User: What surface does the binder cover on this pentatricopeptide repeat-containing protein from Cardamine amara subsp. amara?

Target: MRESGLEPDSATFVSVLSAFAQTGAISLGSWVHQYIVCEGIDLNVKLGTALINLYSRCGDVGKAREVFDKMKETNVAAWTAMISAYGTHGYGKEASITF

Starting binder: SSLEELRKRVEKLVAEVDALLAASKSSKARKRVKEELKEIDFSDLSEEELEAMIEVWLAVRIVEAGGLDNSEKSVLLLLRMARHRIRQLRAQ

Here is the predicted structure of the unmutated complex.
């Protein structure tokens, strides 16, 4: 375990993903997601929501749903992000089921 | 050739990372990022690995342009991702 404030943490992942989502760098965001999966990093609410928002911006609602399904905890932000992804991309039936 | 051109681009990008590290406010963060950067042998990278490093540099530019707090942690993360990608490519 490292005790310095230098180690990347969950907030670091969220910050990087948000920057990629804002700039439209979706392939870089997907790379971060692959890294998270490969390293076995748990998807907390903030990290999962950041990934859902990333995939929603590129129109990959299927990947956004995969992220949502793998989250161990969800909150209003995560649910709202997923509902917005379905509604924005014409997946009304899937949004109904998710509720 | 394409490979030589990619190699030159990566070398230029590494020099730019060194310059960004020199401007960093945290000497501990600079040292740590430099240690991680040294573990990548840029002269030994294939074309596919060089392309991954260019993607890392683009990511670093985005993070730095965004003015994120603790950008050194973001750079460290991105370098670790690059090393992970190189390991994956070499395991194929």
């Amino acid at each position: 375990m490292r005790e310095s404030g230098l180690e990347p943490d969950s907030a670091t992942f969220v910050s990087v993903l948000s920057a990629f989502a804002q700039t439209g760098a979706i392939s870089l965001g997907s790379w971060v997601h692959q890294y998270i999966v490969c390293e076995g990093i748990d998807l907390n609410v903030k990290l999962g929501t950041a990934l859902i928002n990333l995939y929603s911006r590129c129109g990959d609602v299927g990947k956004a749903r995969e992220v949502f399904d793998k989250m161990k905890e969800t909150n209003v932000a995560a649910w709202t992000a997923m509902i917005s992804a379905y509604g924005t991309h014409g997946y009304g039936k899937e949004a109904s089921i998710t509720f | 050739s394409s490979l030589e051109e990619l190699r030159k681009r990566v070398e230029k990008l590494v020099a730019e990372v060194d310059a960004l590290l020199a401007a960093s406010k945290s000497s501990k963060a600079r040292k740590r990022v430099k240690e991680e950067l040294k573990e990548i042998d840029f002269s030994d990278l294939s074309e596919e690995e060089l392309e991954a490093m260019i993607e890392v540099w683009l990511a670093v530019r985005i993070v730095e342009a965004g003015g994120l707090d603790n950008s050194e942690k973001s750079v460290l993360l991105l370098l670790r991702m690059a090393r992970h990608r190189i390991r994956q490519l070499r395991a194929q």

Reply: It covers a largely hydrophobic helical face, including the target's Phe20, Leu28, Trp31 and Tyr35, and a neighbouring loop bearing Leu6, Pro8 and the acidic Glu7 and Asp9. All structures and effects here are computed predictions, with no binding measurements behind them. Each variant is compared with the baseline, the best design so far.

User: What does K28R/L78Y do to the binder? Lys28 rests on the target's Leu6, and Leu78 grazes Val16 and Phe20.

Reply: It is predicted to be severely damaging. No reliable pose emerges, perhaps because tyrosine is too bulky and polar for that spot.

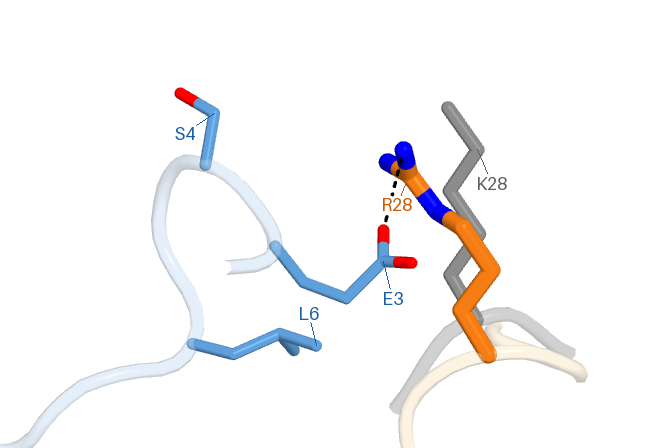
K28R near the target's Glu3, Ser4 and Leu6, with old side chains gray, new ones orange and target residues blue. Throughout, dashed lines are the polar contacts of just the one model drawn; only those that persist from model to model count as bonds in the text.

User: And K28R/E35R? Glu35 has no lasting contact with the target.

Reply: This is predicted to be tolerated, with little change. Arg28 still lies against the target's Leu6, and Arg35 makes no regular contact. That points to L78Y as the earlier problem.

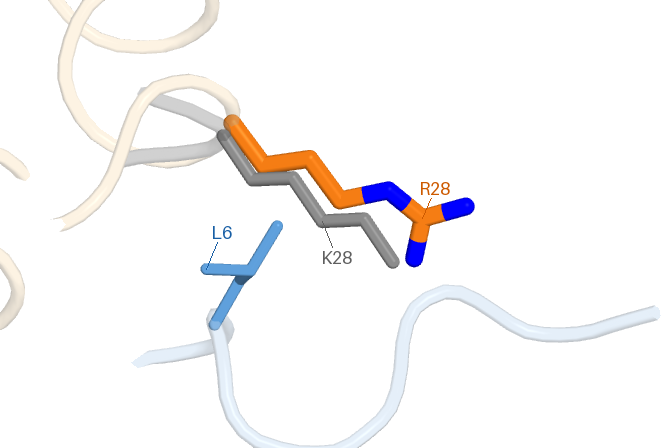
K28R beside the target's Leu6.

User: Glu55 and Val56 both lean on the target's Trp31. What about E55D/V56D?

Reply: The predicted effect is strongly negative, with no dependable placement of the binder. Two short, charged side chains probably cover an indole ring poorly.

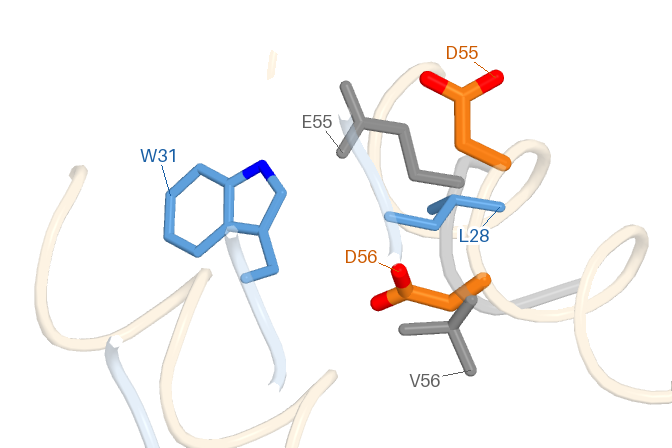
E55D/V56D with the target's Leu28 and Trp31.

User: E55H/I62P changes Glu55 along with Ile62, which sits against the target's Ala19, Phe20 and Thr23.

Reply: That is predicted to be damaging. His55 meets the target's Leu28, but Pro62 loses its contacts and the binder's Ala59 leaves Leu28. Proline may distort helix 3 while removing a hydrophobic anchor.

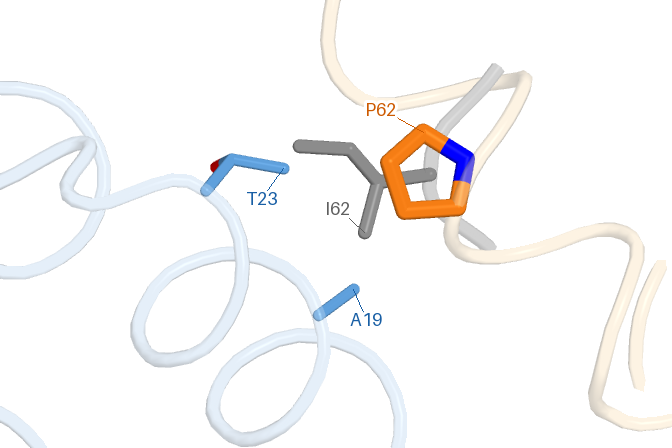
I62P near the target's Ala19 and Thr23, with the old binder superimposed on the new pose.

User: How does R32L/E55A fare? Arg32 forms a salt bridge with the target's Glu7 but also lies near the like-charged Arg2, and Glu55 touches Trp31.

Reply: Its predicted effect is negative. Leu32 settles on the target's Leu6 and Ala55 keeps Trp31, but the binder's Arg85 leaves that ring. Losing the salt bridge may outweigh any relief from repulsion.

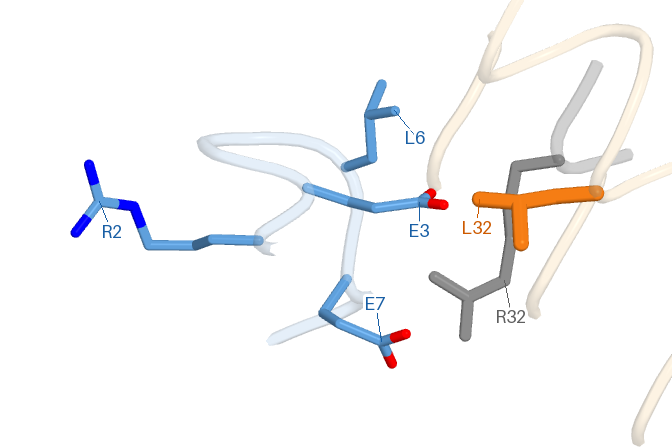
R32L with the target's Arg2, Glu3, Leu6 and Glu7.

User: What of K73R/M81R? Lys73 hydrogen-bonds to the target's Gly5 backbone, pairs with Asp9 and touches Leu6, Glu7 and Thr12. Met81 nestles among Trp31, Val32 and Tyr35.

Reply: The pair is predicted to be highly damaging, leaving the pose uncertain. Arg81 would put charge in a hydrophobic site, and Arg73 may not fit lysine's network. Either could be responsible.

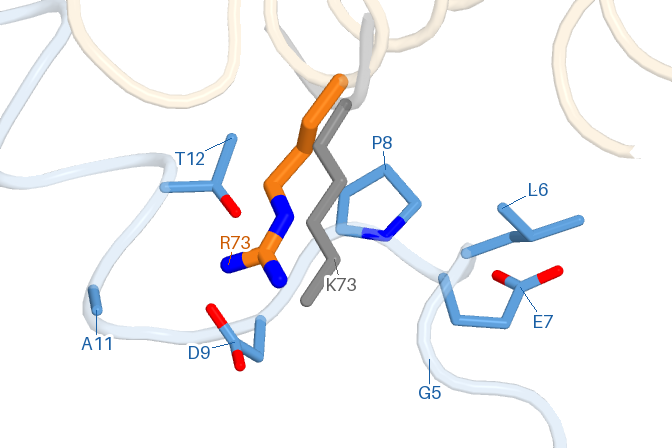
K73R by the target's Gly5, Glu7, Asp9 and Thr12, with the variant overlaid on the baseline's pose.

User: E55L/R80F replaces Glu55, on the target's Trp31, and Arg80, which pairs with Glu7.

Reply: The predicted effect is sharply negative, and no convincing complex forms. Phenylalanine cannot make the salt bridge, a plausible cause, although E55L may contribute.

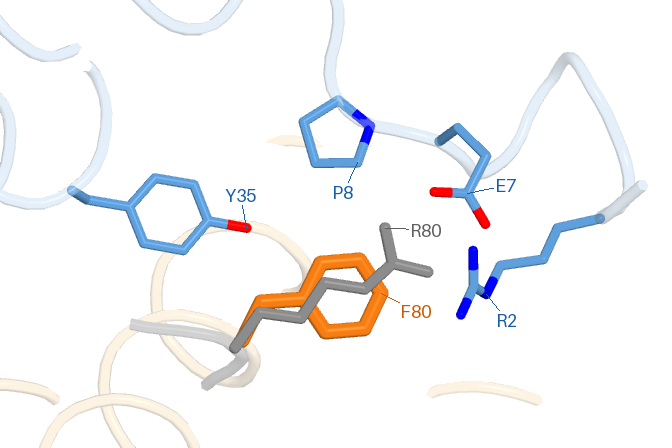
R80F with the target's Arg2, Glu7, Pro8 and Tyr35.

User: And A29S/A59V? Ala29 skims the target's Leu6, while Ala59 contacts Phe20 and Leu28.

Reply: It is predicted to be very damaging. Both positions keep their contacts and the binder's Glu55 gains Leu28, but its Ile62 loses Phe20. Branched valine may wedge the helix away from the target.

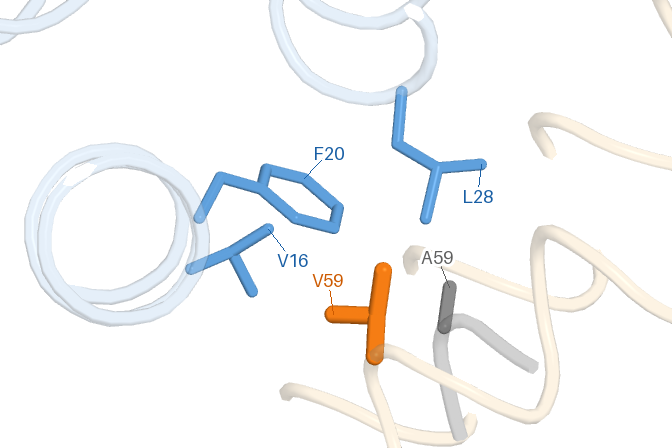
A59V against the target's Val16, Phe20 and Leu28.

User: I62L/L77H alters Ile62, on the target's Ala19, Phe20 and Thr23, and Leu77, on Pro8, Thr12, Phe13 and Tyr35.

Reply: A large negative effect is predicted, without a trustworthy pose. Polar histidine in a mostly nonpolar pocket seems likelier to blame than the conservative I62L.

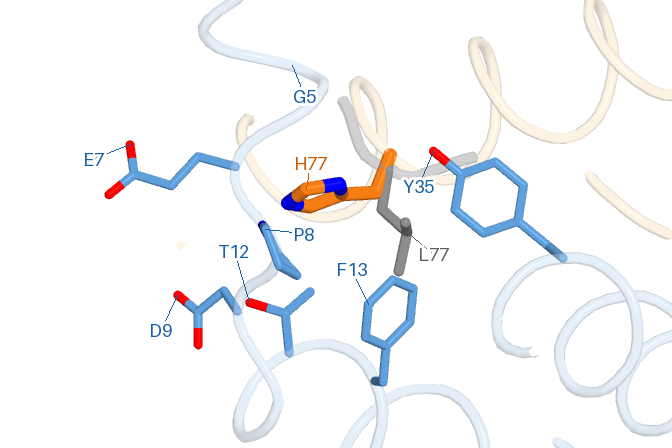
L77H among the target's Pro8, Thr12, Phe13 and Tyr35.

User: What about S26Y/M81W? Ser26, in a loop, makes no consistent target contact, and Met81 touches Trp31, Val32 and Tyr35.

Reply: This is predicted to be severely damaging, and the binder finds no clear position. Like arginine, tryptophan may be too large for methionine's site, though neither substitution appears alone.

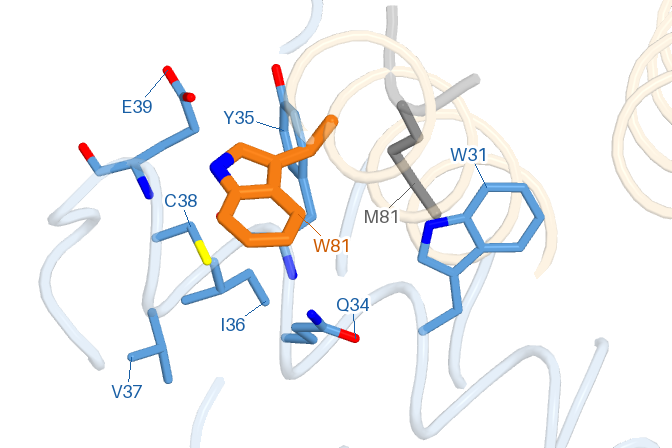
M81W near the target's Trp31, Gln34, Tyr35 and Cys38, with the variant overlaid on the baseline's pose.

User: In K28R/V56L/L76A, the original residues touch the target's Leu6, Trp31 and Pro8, respectively. What happens?

Reply: The predicted effect is negative. Leu56 keeps Trp31, but Arg28 and Ala76 lose their contacts. The binder's Arg32 also lets go of Glu7, its Lys73 of Leu6 and its Leu77 of Tyr35. Shortening Leu76 may loosen the hold on the target's loop.

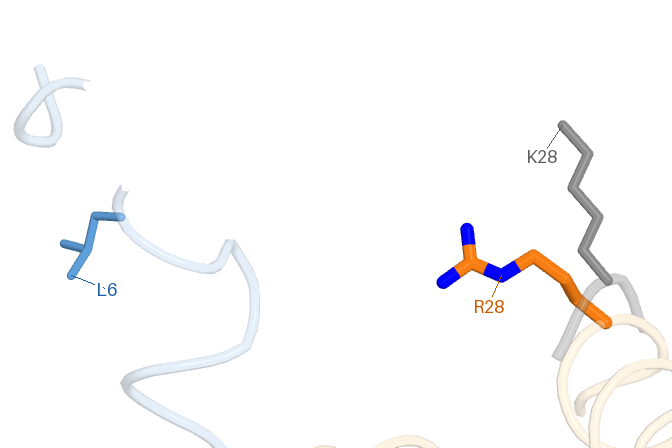
K28R near the target's Leu6.

User: And V56I/L76F, again at the positions facing the target's Trp31 and Pro8?

Reply: It is predicted to be damaging. Ile56 keeps Trp31, Phe76 touches both Pro8 and Leu6, and the binder's Ala29 gains Leu6. These contacts do not explain the decline.

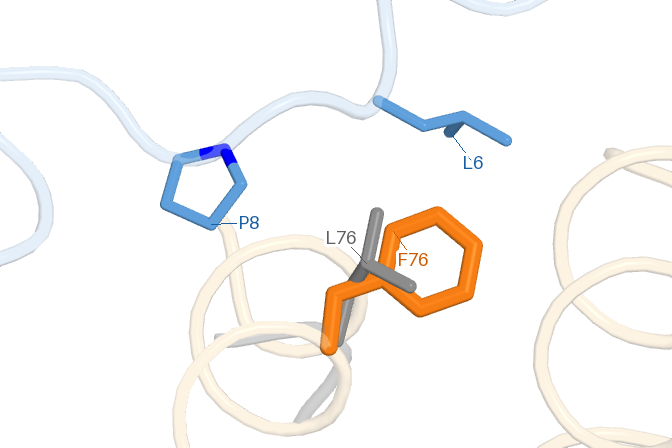
L76F with the target's Leu6 and Pro8.

User: What does S27P/L68V/S74A do? Ser27 has no stable target contact, Leu68 rests on Ser15, and Ser74 brushes Thr12 and Val16.

Reply: This variant is predicted to be advantageous and becomes the baseline, carrying all three substitutions forward. Pro27 stays off the target, Val68 grazes Ser15 and Ala19, and Ala74 keeps serine's light contacts. The interface offers little explanation. Proline at the start of helix 2 and alanine within helix 4 may steady the fold.

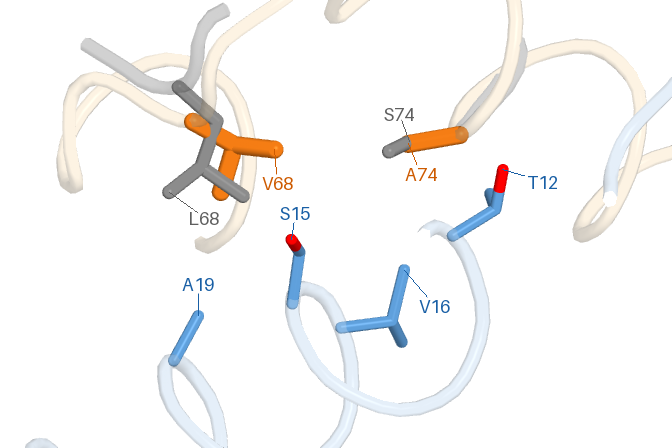
L68V/S74A with the target's Thr12, Ser15, Val16 and Ala19.

User: How about E55D/V56P/R80G? Glu55 now only brushes the target's Leu28 and Trp31, Val56 contacts Trp31, and Arg80 pairs with Glu7.

Reply: The predicted effect is strongly negative. Asp55 meets Leu28, and the binder's Pro56 and Leu78 touch Trp31, but Gly80 has no partner. The binder's Ile62 loses Ala19, its Leu76 loses Pro8, and its Lys73 loses the Gly5 hydrogen bond. Proline and glycine probably weaken their helices, compounding the missing salt bridge.

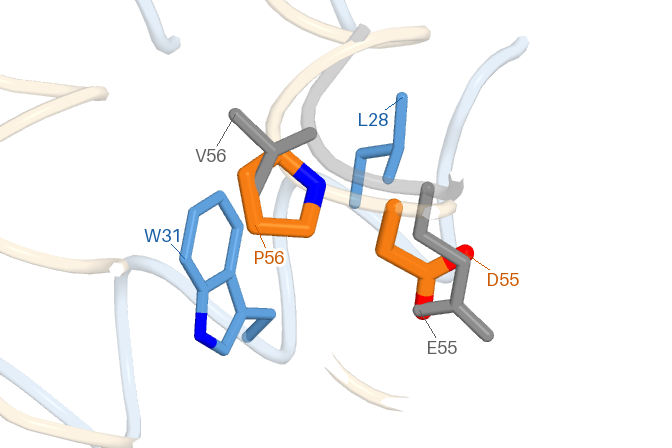
E55D/V56P beside the target's Leu28 and Trp31.

User: K73Y/L76Y/R85D changes Lys73, which grips the target's loop, Leu76 on Pro8, and Arg85 on Trp31.

Reply: It is predicted to be highly damaging. Tyr76 keeps Pro8, Asp85 hydrogen-bonds to Trp31 and the binder's Leu78 reaches that ring, but Tyr73 merely skims Thr12. The binder's Arg32 loses Glu7 and its Leu77 loses Tyr35. Removing lysine's links to the target's Gly5 and Asp9 is a likely contributor.

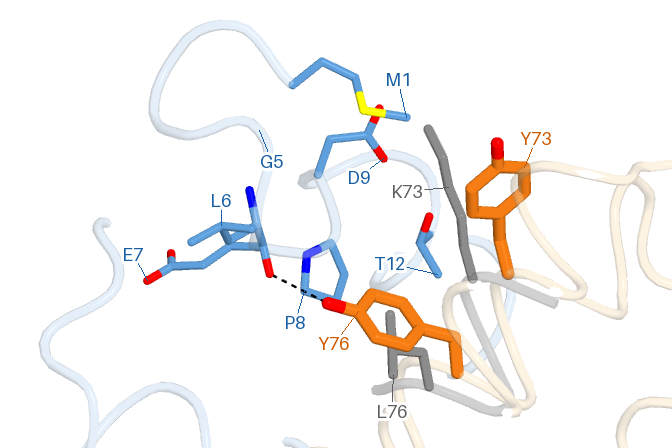
K73Y/L76Y along the target's Gly5, Leu6, Glu7, Pro8 and Asp9.

User: And A59R/R80K? Ala59 faces the target's Phe20 and Leu28, and Arg80 pairs with Glu7.

Reply: The predicted effect is heavily negative. Lys80 preserves the salt bridge and adds Pro8, and the binder's Leu77 gains Val16. However, Arg59 retains only Leu28, while the binder's Ile62 loses Ala19 and Phe20. As with valine, extra bulk at 59 may push helix 3 away.

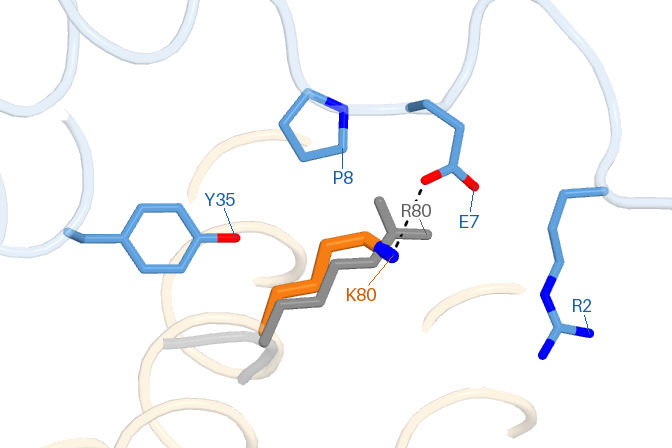
R80K with the target's Arg2, Glu7, Pro8 and Tyr35.

User: What about A59G/G66M? Ala59 touches the target's Phe20 and Leu28, and Gly66 has no regular contact.

Reply: This is predicted to be advantageous, and both substitutions enter the baseline. Gly59 only grazes alanine's partners, while Met66 lies across the target's Ala19, Gln22 and Thr23. The binder's Ala52 gains Trp31, its Glu55 gains Leu28 and its Arg80 gains Tyr35. Glycine may let the helix settle closer as methionine covers more surface, but their contributions cannot be separated.

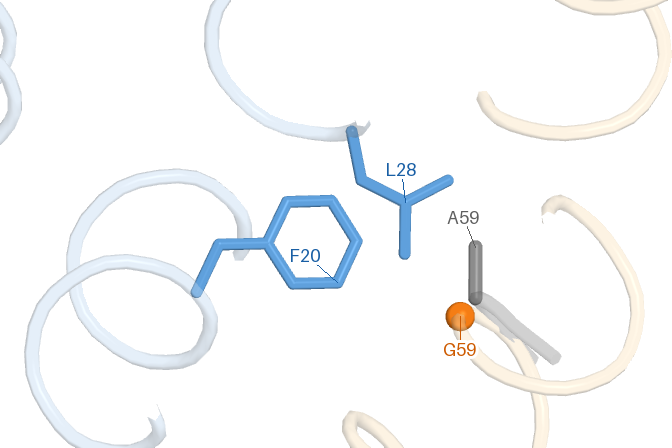
A59G facing the target's Phe20 and Leu28.

User: Which design is best overall?

Reply: The one carrying S27P/A59G/G66M/L68V/S74A, which is predicted to be far better than the start and has a confidently modelled interface.

Final binder: SSLEELRKRVEKLVAEVDALLAASKSPKARKRVKEELKEIDFSDLSEEELEAMIEVWLGVRIVEAMGVDNSEKAVLLLLRMARHRIRQLRAQ

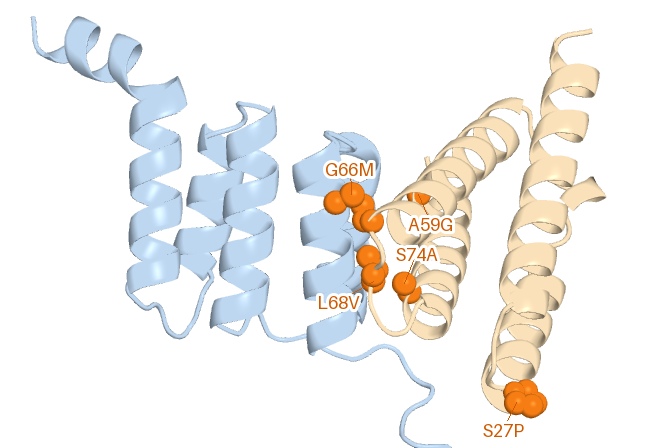
The final complex, with the target pale blue, the binder pale orange and side chains that differ from the start as orange spheres.

User: What does this target want from a binder?

Reply: Since substitutions come in groups, preferences at single positions are inferences. At the target's acidic loop, the predictions favor positive binder residues: Arg32 and Arg80 for Glu7, and Lys73 for Asp9 and the Gly5 backbone, with Leu76 covering Pro8.

On the helical face, they favor moderately sized hydrophobic side chains. The binder's Leu77 fits by the target's Phe13, its Ile62 and Leu78 on Phe20, its Val56 and Met81 on Trp31, and its Met66 across Ala19, Gln22 and Thr23. Binder position 59 appears to need glycine or alanine.

They disfavor lost salt bridges, charged or polar groups in the hydrophobic patches, bulky replacements at binder positions 59, 78 and 81, and proline in the middle of a helix.